Substitutions in a minibinder against an N-acyl homoserine lactonase family protein

The target is a bacterial N-acyl homoserine lactonase family protein.

Target sequence: MSVTAELHDHRTSAAEHVPQGVRLHMFECGTLQCHLENIKMNQGLGEEYEIPVPWFLVEHPAGLIVIDGGNAAECADDPRAHWGEICDVYWPEMTPEQACVPAMKAAGFDPGEVRYVLQSHLHLDHTGALGAIDQFPNAEVIATRTEYDYAFAPDWFAAGGYIQKDFNKPGVPWSLLEDTEDGYDVFGDGTIRCWRTPGHSPGHQSFEVTLPNSGAMLLTVDAAYTVDHWEEKALPGFLASVVDTVRSVKKLHRLARRSGATVVTGHDPDTWPTFRHSPEAYD

Starting binder sequence: GWVPLSEEKKEKLDKLEEEFKKKYPELYEKLMKLLNDPELNEVIVEMNLKNGYTEEEIKDMKRQRFFQLFKLFVPFEIGFEEAKKLIKNFN

The two are predicted to dock like this:
Amino acid sequence: MSVTAELHDHRTSAAEHVPQGVRLHMFECGTLQCHLENIKMNQGLGEEYEIPVPWFLVEHPAGLIVIDGGNAAECADDPRAHWGEICDVYWPEMTPEQACVPAMKAAGFDPGEVRYVLQSHLHLDHTGALGAIDQFPNAEVIATRTEYDYAFAPDWFAAGGYIQKDFNKPGVPWSLLEDTEDGYDVFGDGTIRCWRTPGHSPGHQSFEVTLPNSGAMLLTVDAAYTVDHWEEKALPGFLASVVDTVRSVKKLHRLARRSGATVVTGHDPDTWPTFRHSPEAYD
Amino acid sequence: GWVPLSEEKKEKLDKLEEEFKKKYPELYEKLMKLLNDPELNEVIVEMNLKNGYTEEEIKDMKRQRFFQLFKLFVPFEIGFEEAKKLIKNFN
């Protein structure tokens, strides 16, 4: 028996045999108007800053995955009625067509084919699909148990970022990952993995999507807002644990080196326009 | 980047802090616990030294961070109109 053939980690048959038809689509659910110091700690006190609100859709032979889904659709009409006073910190600027369900339908995707809604965490600009979960009749919602537990009983300083009506409601088909399930392989074939990256929030996770032609795409989400955060030159203006944030960025660097991934940071107005957005895709 | 405050604005922040502490002493202590978190401060110092800031500049950044945390968290606790009254003379 060849040790290389049986113990060889770099010969991961799932990665080398990624199915045809696995594609990553990047969507923009508008922007957040805020201040630079909300994003980069100690920088630009009072300076206006606008960040994109990305979300993602993965095509797979076994079904569709929606990742986060952006701002709630209600924010296109009356954000203060939906988000309340957090709107004085982050103002969502979006059209109704940019909401998750209309946007995916316009791109030719059927919400009934969504098998999983993956939640990076449960903050306000990441629950656009979860808030509309009744339109995804066949989906499970995957989140970490740590994020679930925290979102339902947050610390006083974090509560404003958790819009209870988006997730604290009956009938949500939760599938909660335990902390022993780091690197959870959603379809069992290595195409999409959930990697724990706590710090911005206690149960935050980032995603690695492995595509047949584009290779690995590492979606940091809020573990690293911008390239400055990725390069460890800035800290988020809001975070639950600075130690965890630093460790999670270092973890993501190790994952990116191992896979050769293209890195997509969470909210970078400088690099986000350089990626392909739906209807274009990565394959 | 970080931009230092004028001496006038430093005085205004000191007055804001004093008024806030007097009116809302329990909330002030909760905010100072966040501001004075030793793990946070160690990381901030290390990062900003690496970015080329002096130790004196980094200490001055902490005054500005008080105001950042105030704006971010305090209005949810005391109401946005009340928070606006406390900061009315600051840019």

All structures and binding outcomes described here are computational predictions, and none has been measured.

Step 1. The substitution L34→A, in the binder's second helix, is expected to reduce affinity relative to the starting design. L34 rests against the target's aromatic pair W156 and F157, whereas alanine makes no lasting contact with the target. A methyl group is probably too short to cover these rings, and small shifts along the binder's third helix do not appear to compensate. The starting design remains the reference, meaning the best design so far and the one on which the next step builds.

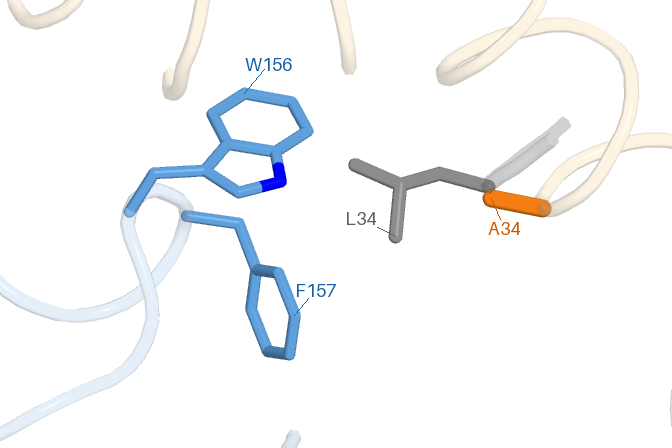
L34→A beside target W156 and F157, with the old side chain in gray, the new one in orange and target residues in blue. The close-ups each come from a single predicted structure, whose polar contacts are dashed; the text goes by what most predictions agree on, which may be fewer bonds.

Step 2. With L72→M, in the fourth helix, predicted affinity rises. Leucine contacts target F238, and methionine keeps that contact while also reaching target N38. Its longer, unbranched side chain may fit more easily between the two while remaining a nonpolar partner for the phenyl ring. M72 becomes part of the reference.

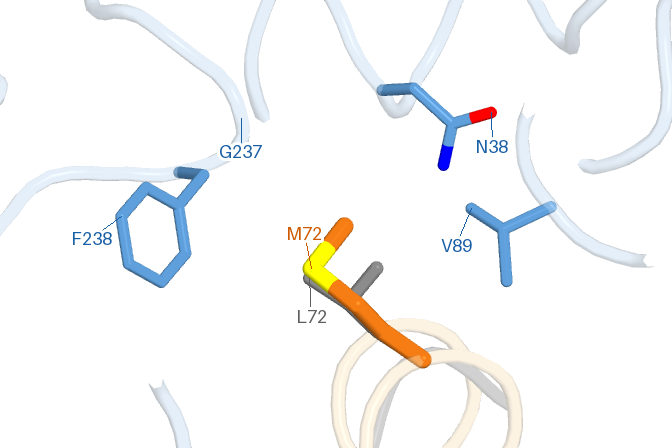
L72→M with target N38, V89, G237 and F238.

Step 3. Further along the fourth helix, F76→W is predicted to destabilize the complex. Both rings lie against target E85, I86 and G160, so the larger indole finds no new partner. Elsewhere, binder Q64 and R65 pick up contacts with target L45 and N42. The contacts do not explain the decline, although the site may have little room for a ring larger than phenyl. F76 stays.

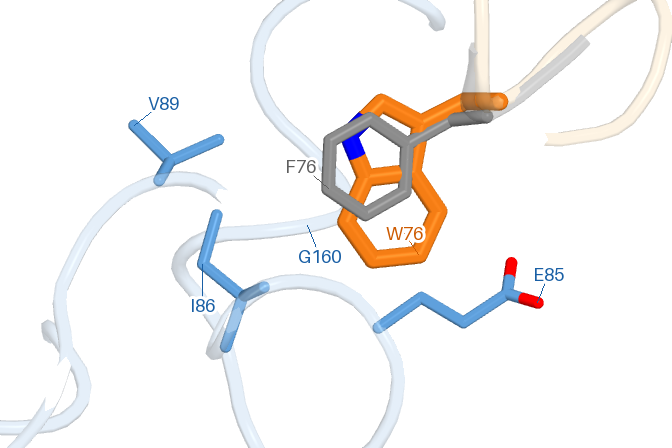
F76→W with target E85, I86, V89 and G160.

Step 4. The substitution Q68→H, also in the fourth helix, is expected to enhance affinity. Glutamine lies against target E37 and forms hydrogen bonds to the backbone of E37 and G237. Histidine keeps both interactions with E37 but rests against G237 instead of bonding to it, and binder M72 loses touch with target N38. A flat imidazole may suit this spot because it combines hydrogen bonding with a rigid face that can sit close to a glycine. H68 is carried forward.

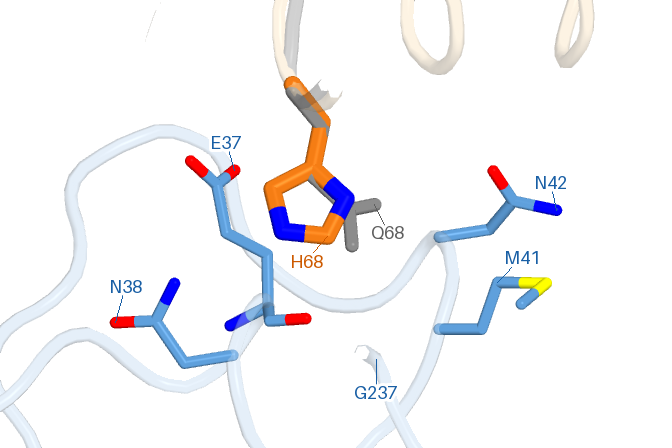
Q68→H with target E37, N38, M41, N42 and G237.

Step 5. The substitutions W2→F, near the binder's N terminus, and M47→Y and N51→Q, in its third helix, are made together, and the resulting design is more likely to bind, by the model. W2 only grazes target N42 and Q43, while F2 settles against N42. M47 lies along the target loop at K233, A234 and L235, and Y47 covers E232, A234 and L235. N51 forms a hydrogen bond to the backbone of target K233, but Q51 has only glancing contact there. Binder L40 and V43 also lose contact with target M41 and L235, respectively. Tyrosine's ring and hydroxyl plausibly suit a loop offering both nonpolar surface and backbone polar groups, but the gain cannot be assigned to any one substitution. All three enter the reference.

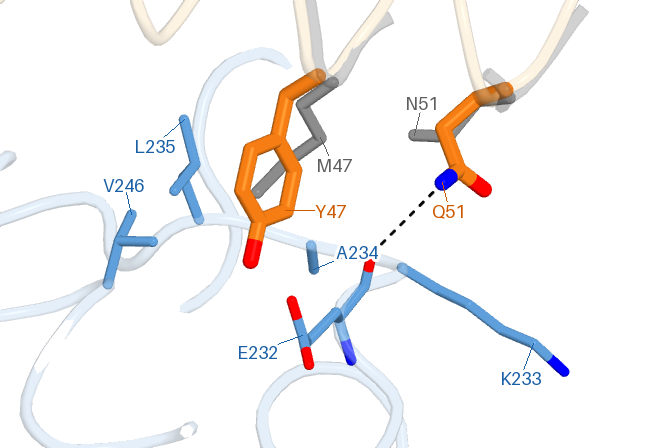
M47→Y and N51→Q with target E232, K233, A234, L235 and V246.

Step 6. Predicted affinity is essentially unchanged by F2→Y, in the N-terminal loop. Phenylalanine rests against target N42, whereas tyrosine only brushes N42 and Q43. Meanwhile binder G1 gains a backbone hydrogen bond with target G44. These changes may offset one another, or the ring's contact may contribute little. The reference keeps F2.

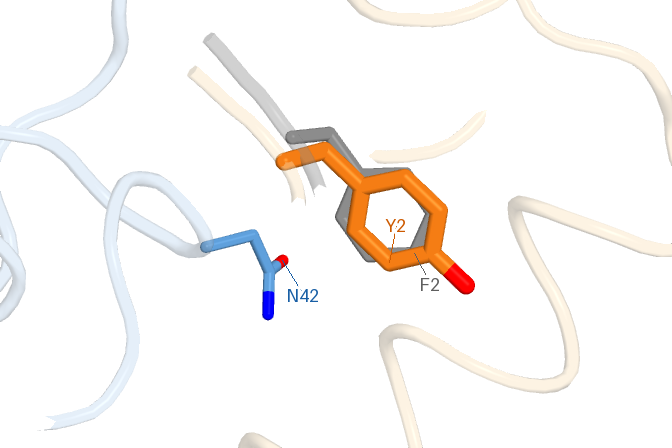
F2→Y beside target N42.

Step 7. In the third helix, E39→Q leaves the predicted stability of the complex about the same. Glutamate lies against target V243, while glutamine makes only slight contact with V242, and binder F2 slips away from target N42. Valine offers no partner for a charge, which may be why exchanging a carboxylate for an amide matters so little. E39 is retained.

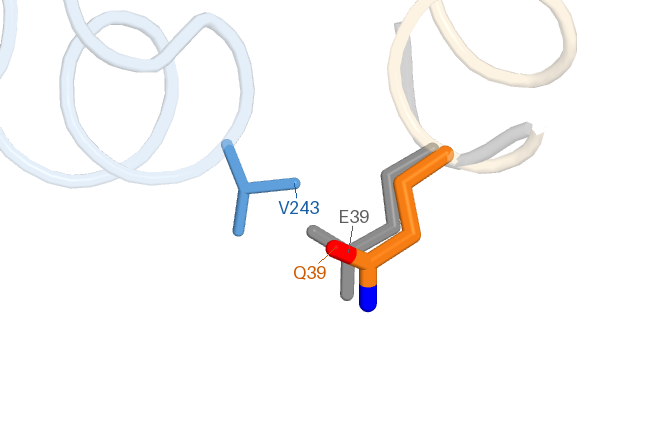
E39→Q beside target V243.

Step 8. One turn along that helix, V43→S lowers predicted affinity. Serine still touches target V242, as valine does, but puts a small polar group against a hydrophobic surface. Binder Y47 gains a contact with target V246, yet E39 loses target V243, and both L27 and L34 lose target W156. The likely costs are poorer nonpolar packing and a shift in how the binder sits. V43 remains in place.

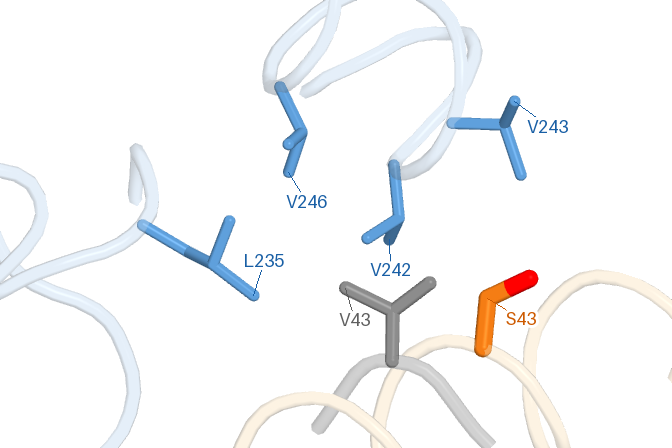
V43→S with target L235, V242, V243 and V246.

Step 9. Combining K30→Y in the second helix with R65→N and F73→W in the fourth is predicted to destabilize the complex greatly. Y30 lies against target W156, as lysine does. R65 rests on target M41, and N65 trades that contact for a hydrogen bond to N42. F73 spans target W156, F157 and F238, but W73 misses F238. Binder L34 also loses both W156 and F157, and F2 loses N42. New polar interactions appear, including a hydrogen bond from binder K71 to target H35 and a salt bridge from binder K84 to target D88, without rescuing the design. Disturbed packing around the target's aromatic residues is a plausible cause, though no single substitution can be blamed. None is kept.

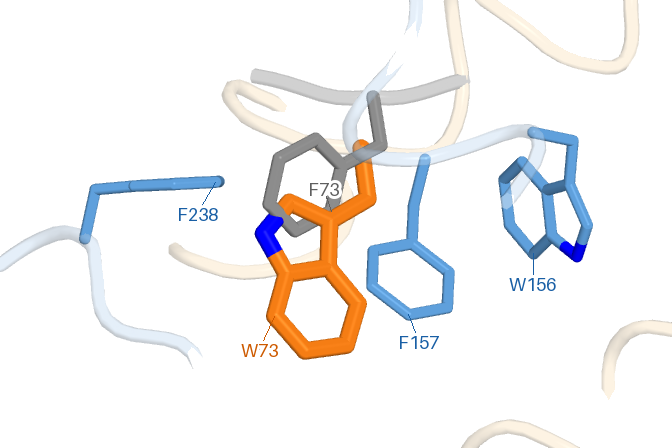
F73→W with target W156, F157 and F238.

Step 10. With M61→I, in the fourth helix, the design is much less likely to bind, by the model. Both side chains touch target N42, so the change in contacts lies elsewhere. Binder R65 loses target M41, E39 loses V243 and F2 loses N42, while binder L40 gains M41 and V43 gains L235 and V246. This exchange does not readily account for so large a decline. Isoleucine branches next to the backbone and may fit poorly where a slender, flexible chain lies against the target loop. The reference retains M61.

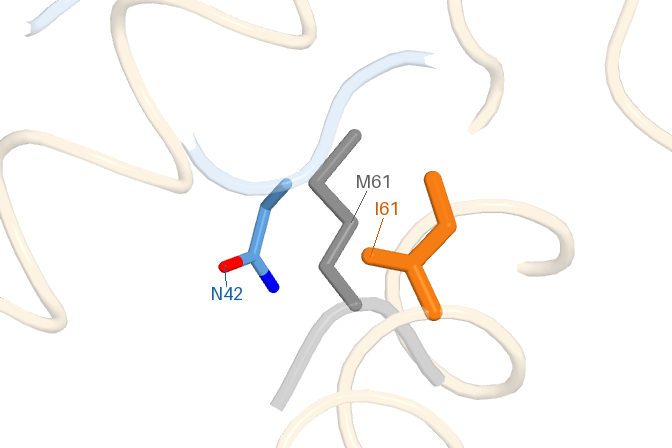
M61→I beside target N42.

Step 11. The substitution F67→L, in the fourth helix, is predicted to stabilize the complex. Phenylalanine presses against target L45, which leucine scarcely reaches. Binder G1 gains a backbone hydrogen bond with target G44, and F2 loses its contact with N42. The smaller side chain may let the binder settle more comfortably against this loop. The same G1 bond accompanies no gain in step 6, however, so the contacts leave the improvement largely unexplained. L67 joins the reference.

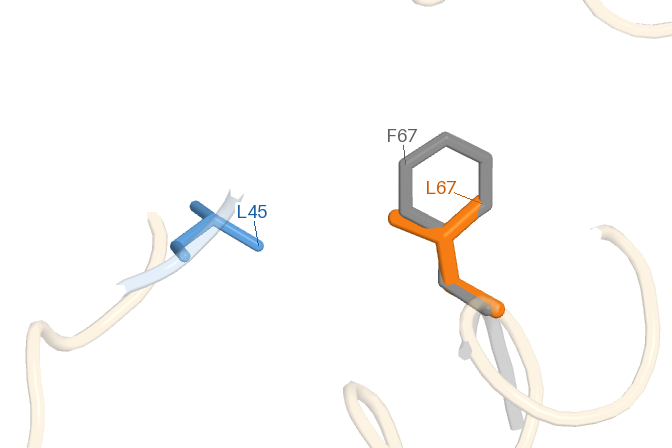
F67→L beside target L45.

Step 12. The substitution F76→V, in the fourth helix, has little effect on predicted affinity. Valine keeps the contact with target G160 but gives up those with E85 and I86. Binder F80, in the fifth helix, exchanges its packing against target E85 for a hydrogen bond made through its own backbone. Together with step 3, this suggests that position 76 tolerates a smaller nonpolar side chain better than a larger one. F76 is left as it is.

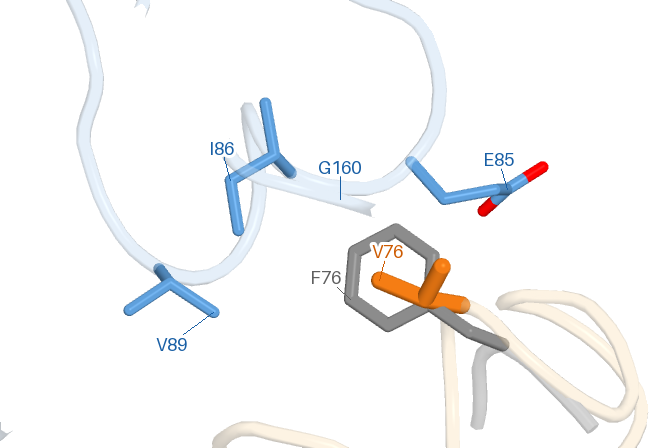
F76→V with target E85, I86, V89 and G160.

Step 13. After M61→K, the design is about as likely to bind as the reference, by the model. Lysine, like methionine, lies against target N42 and bonds to it through the binder backbone, and binder Q64 gains a contact with target L45. Since lysine is tolerated and isoleucine is not, this fourth-helix position appears to depend more on a long, unbranched shape than on hydrophobicity. M61 is kept.

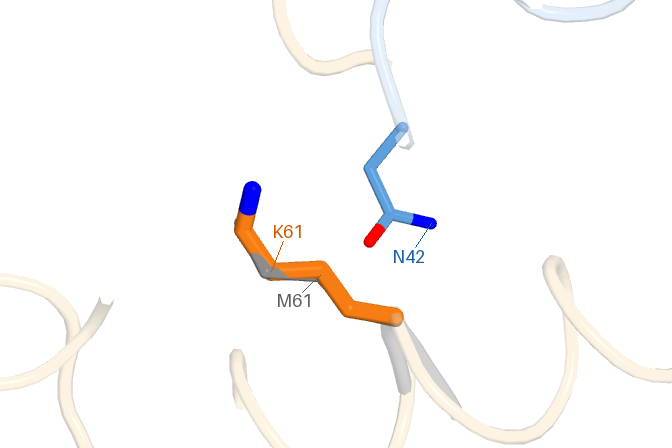
M61→K beside target N42.

Step 14. The substitution R63→K, in the same helix, is expected to leave affinity about where it is. Neither residue has a persistent contact with the target, and the positive charge is preserved. Binder V3 gains a contact with target G44, while Y47 loses a hydrogen bond to the backbone of target E232, with no evident net effect. The reference is unchanged.

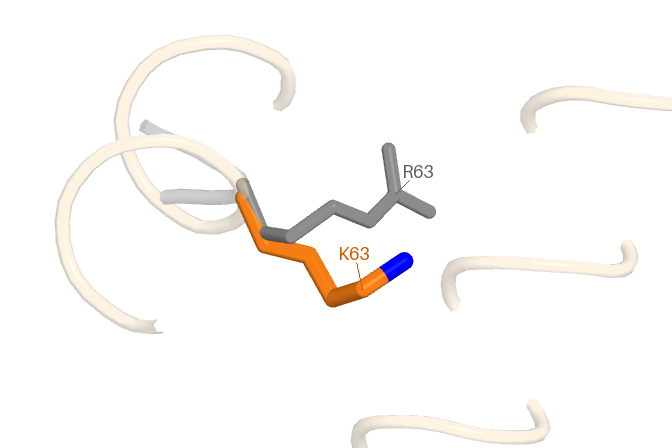
R63→K, with no target residue near enough to be drawn.

The best design overall is the one from step 11, carrying W2→F, M47→Y, N51→Q, F67→L, Q68→H and L72→M. It is far more likely to bind than the starting design, by the model, and its interface is predicted with confidence.

Final binder sequence: GFVPLSEEKKEKLDKLEEEFKKKYPELYEKLMKLLNDPELNEVIVEYNLKQGYTEEEIKDMKRQRFLHLFKMFVPFEIGFEEAKKLIKNFN

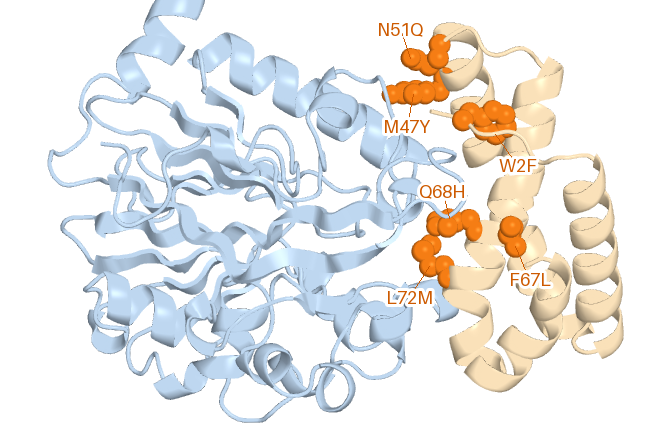
The whole final complex, with the target in pale blue, the binder in pale orange and side chains that differ from the start as orange spheres.

The predictions favor a binder that covers the target's exposed nonpolar residues with side chains of fitting size. Target W156, F157 and F238 are met by binder L34, M72 and F73, with L27, K30 and E77 also lying against W156. Position 34 appears to need leucine's reach, and position 72 does better with flexible methionine than with leucine. Target V242 and M41 form another nonpolar patch, covered by binder L40, V43, I44 and R65, where valine is preferred to serine at position 43.

Along the target's polar stretches, the predictions favor histidine at binder position 68, which in the final complex lies against target E37 and G237 and forms a hydrogen bond to N38. Binder Y47 and Q51 bond to the backbone of the target loop that begins at E232, although their benefit is known only in combination with F2. Position 61 suits a long, unbranched chain beside target N42, position 67 prefers leucine to phenylalanine, and position 76 accepts phenylalanine or valine near target G160. Conservative changes at positions 2, 39 and 63 make little predicted difference.

The predictions argue against alanine at binder position 34, serine at 43, isoleucine at 61, tryptophan at 76, and the combination of Y30, N65 and W73. Added bulk or extra polar bonds do not by themselves raise predicted affinity, and the favored designs keep the target's aromatic residues covered.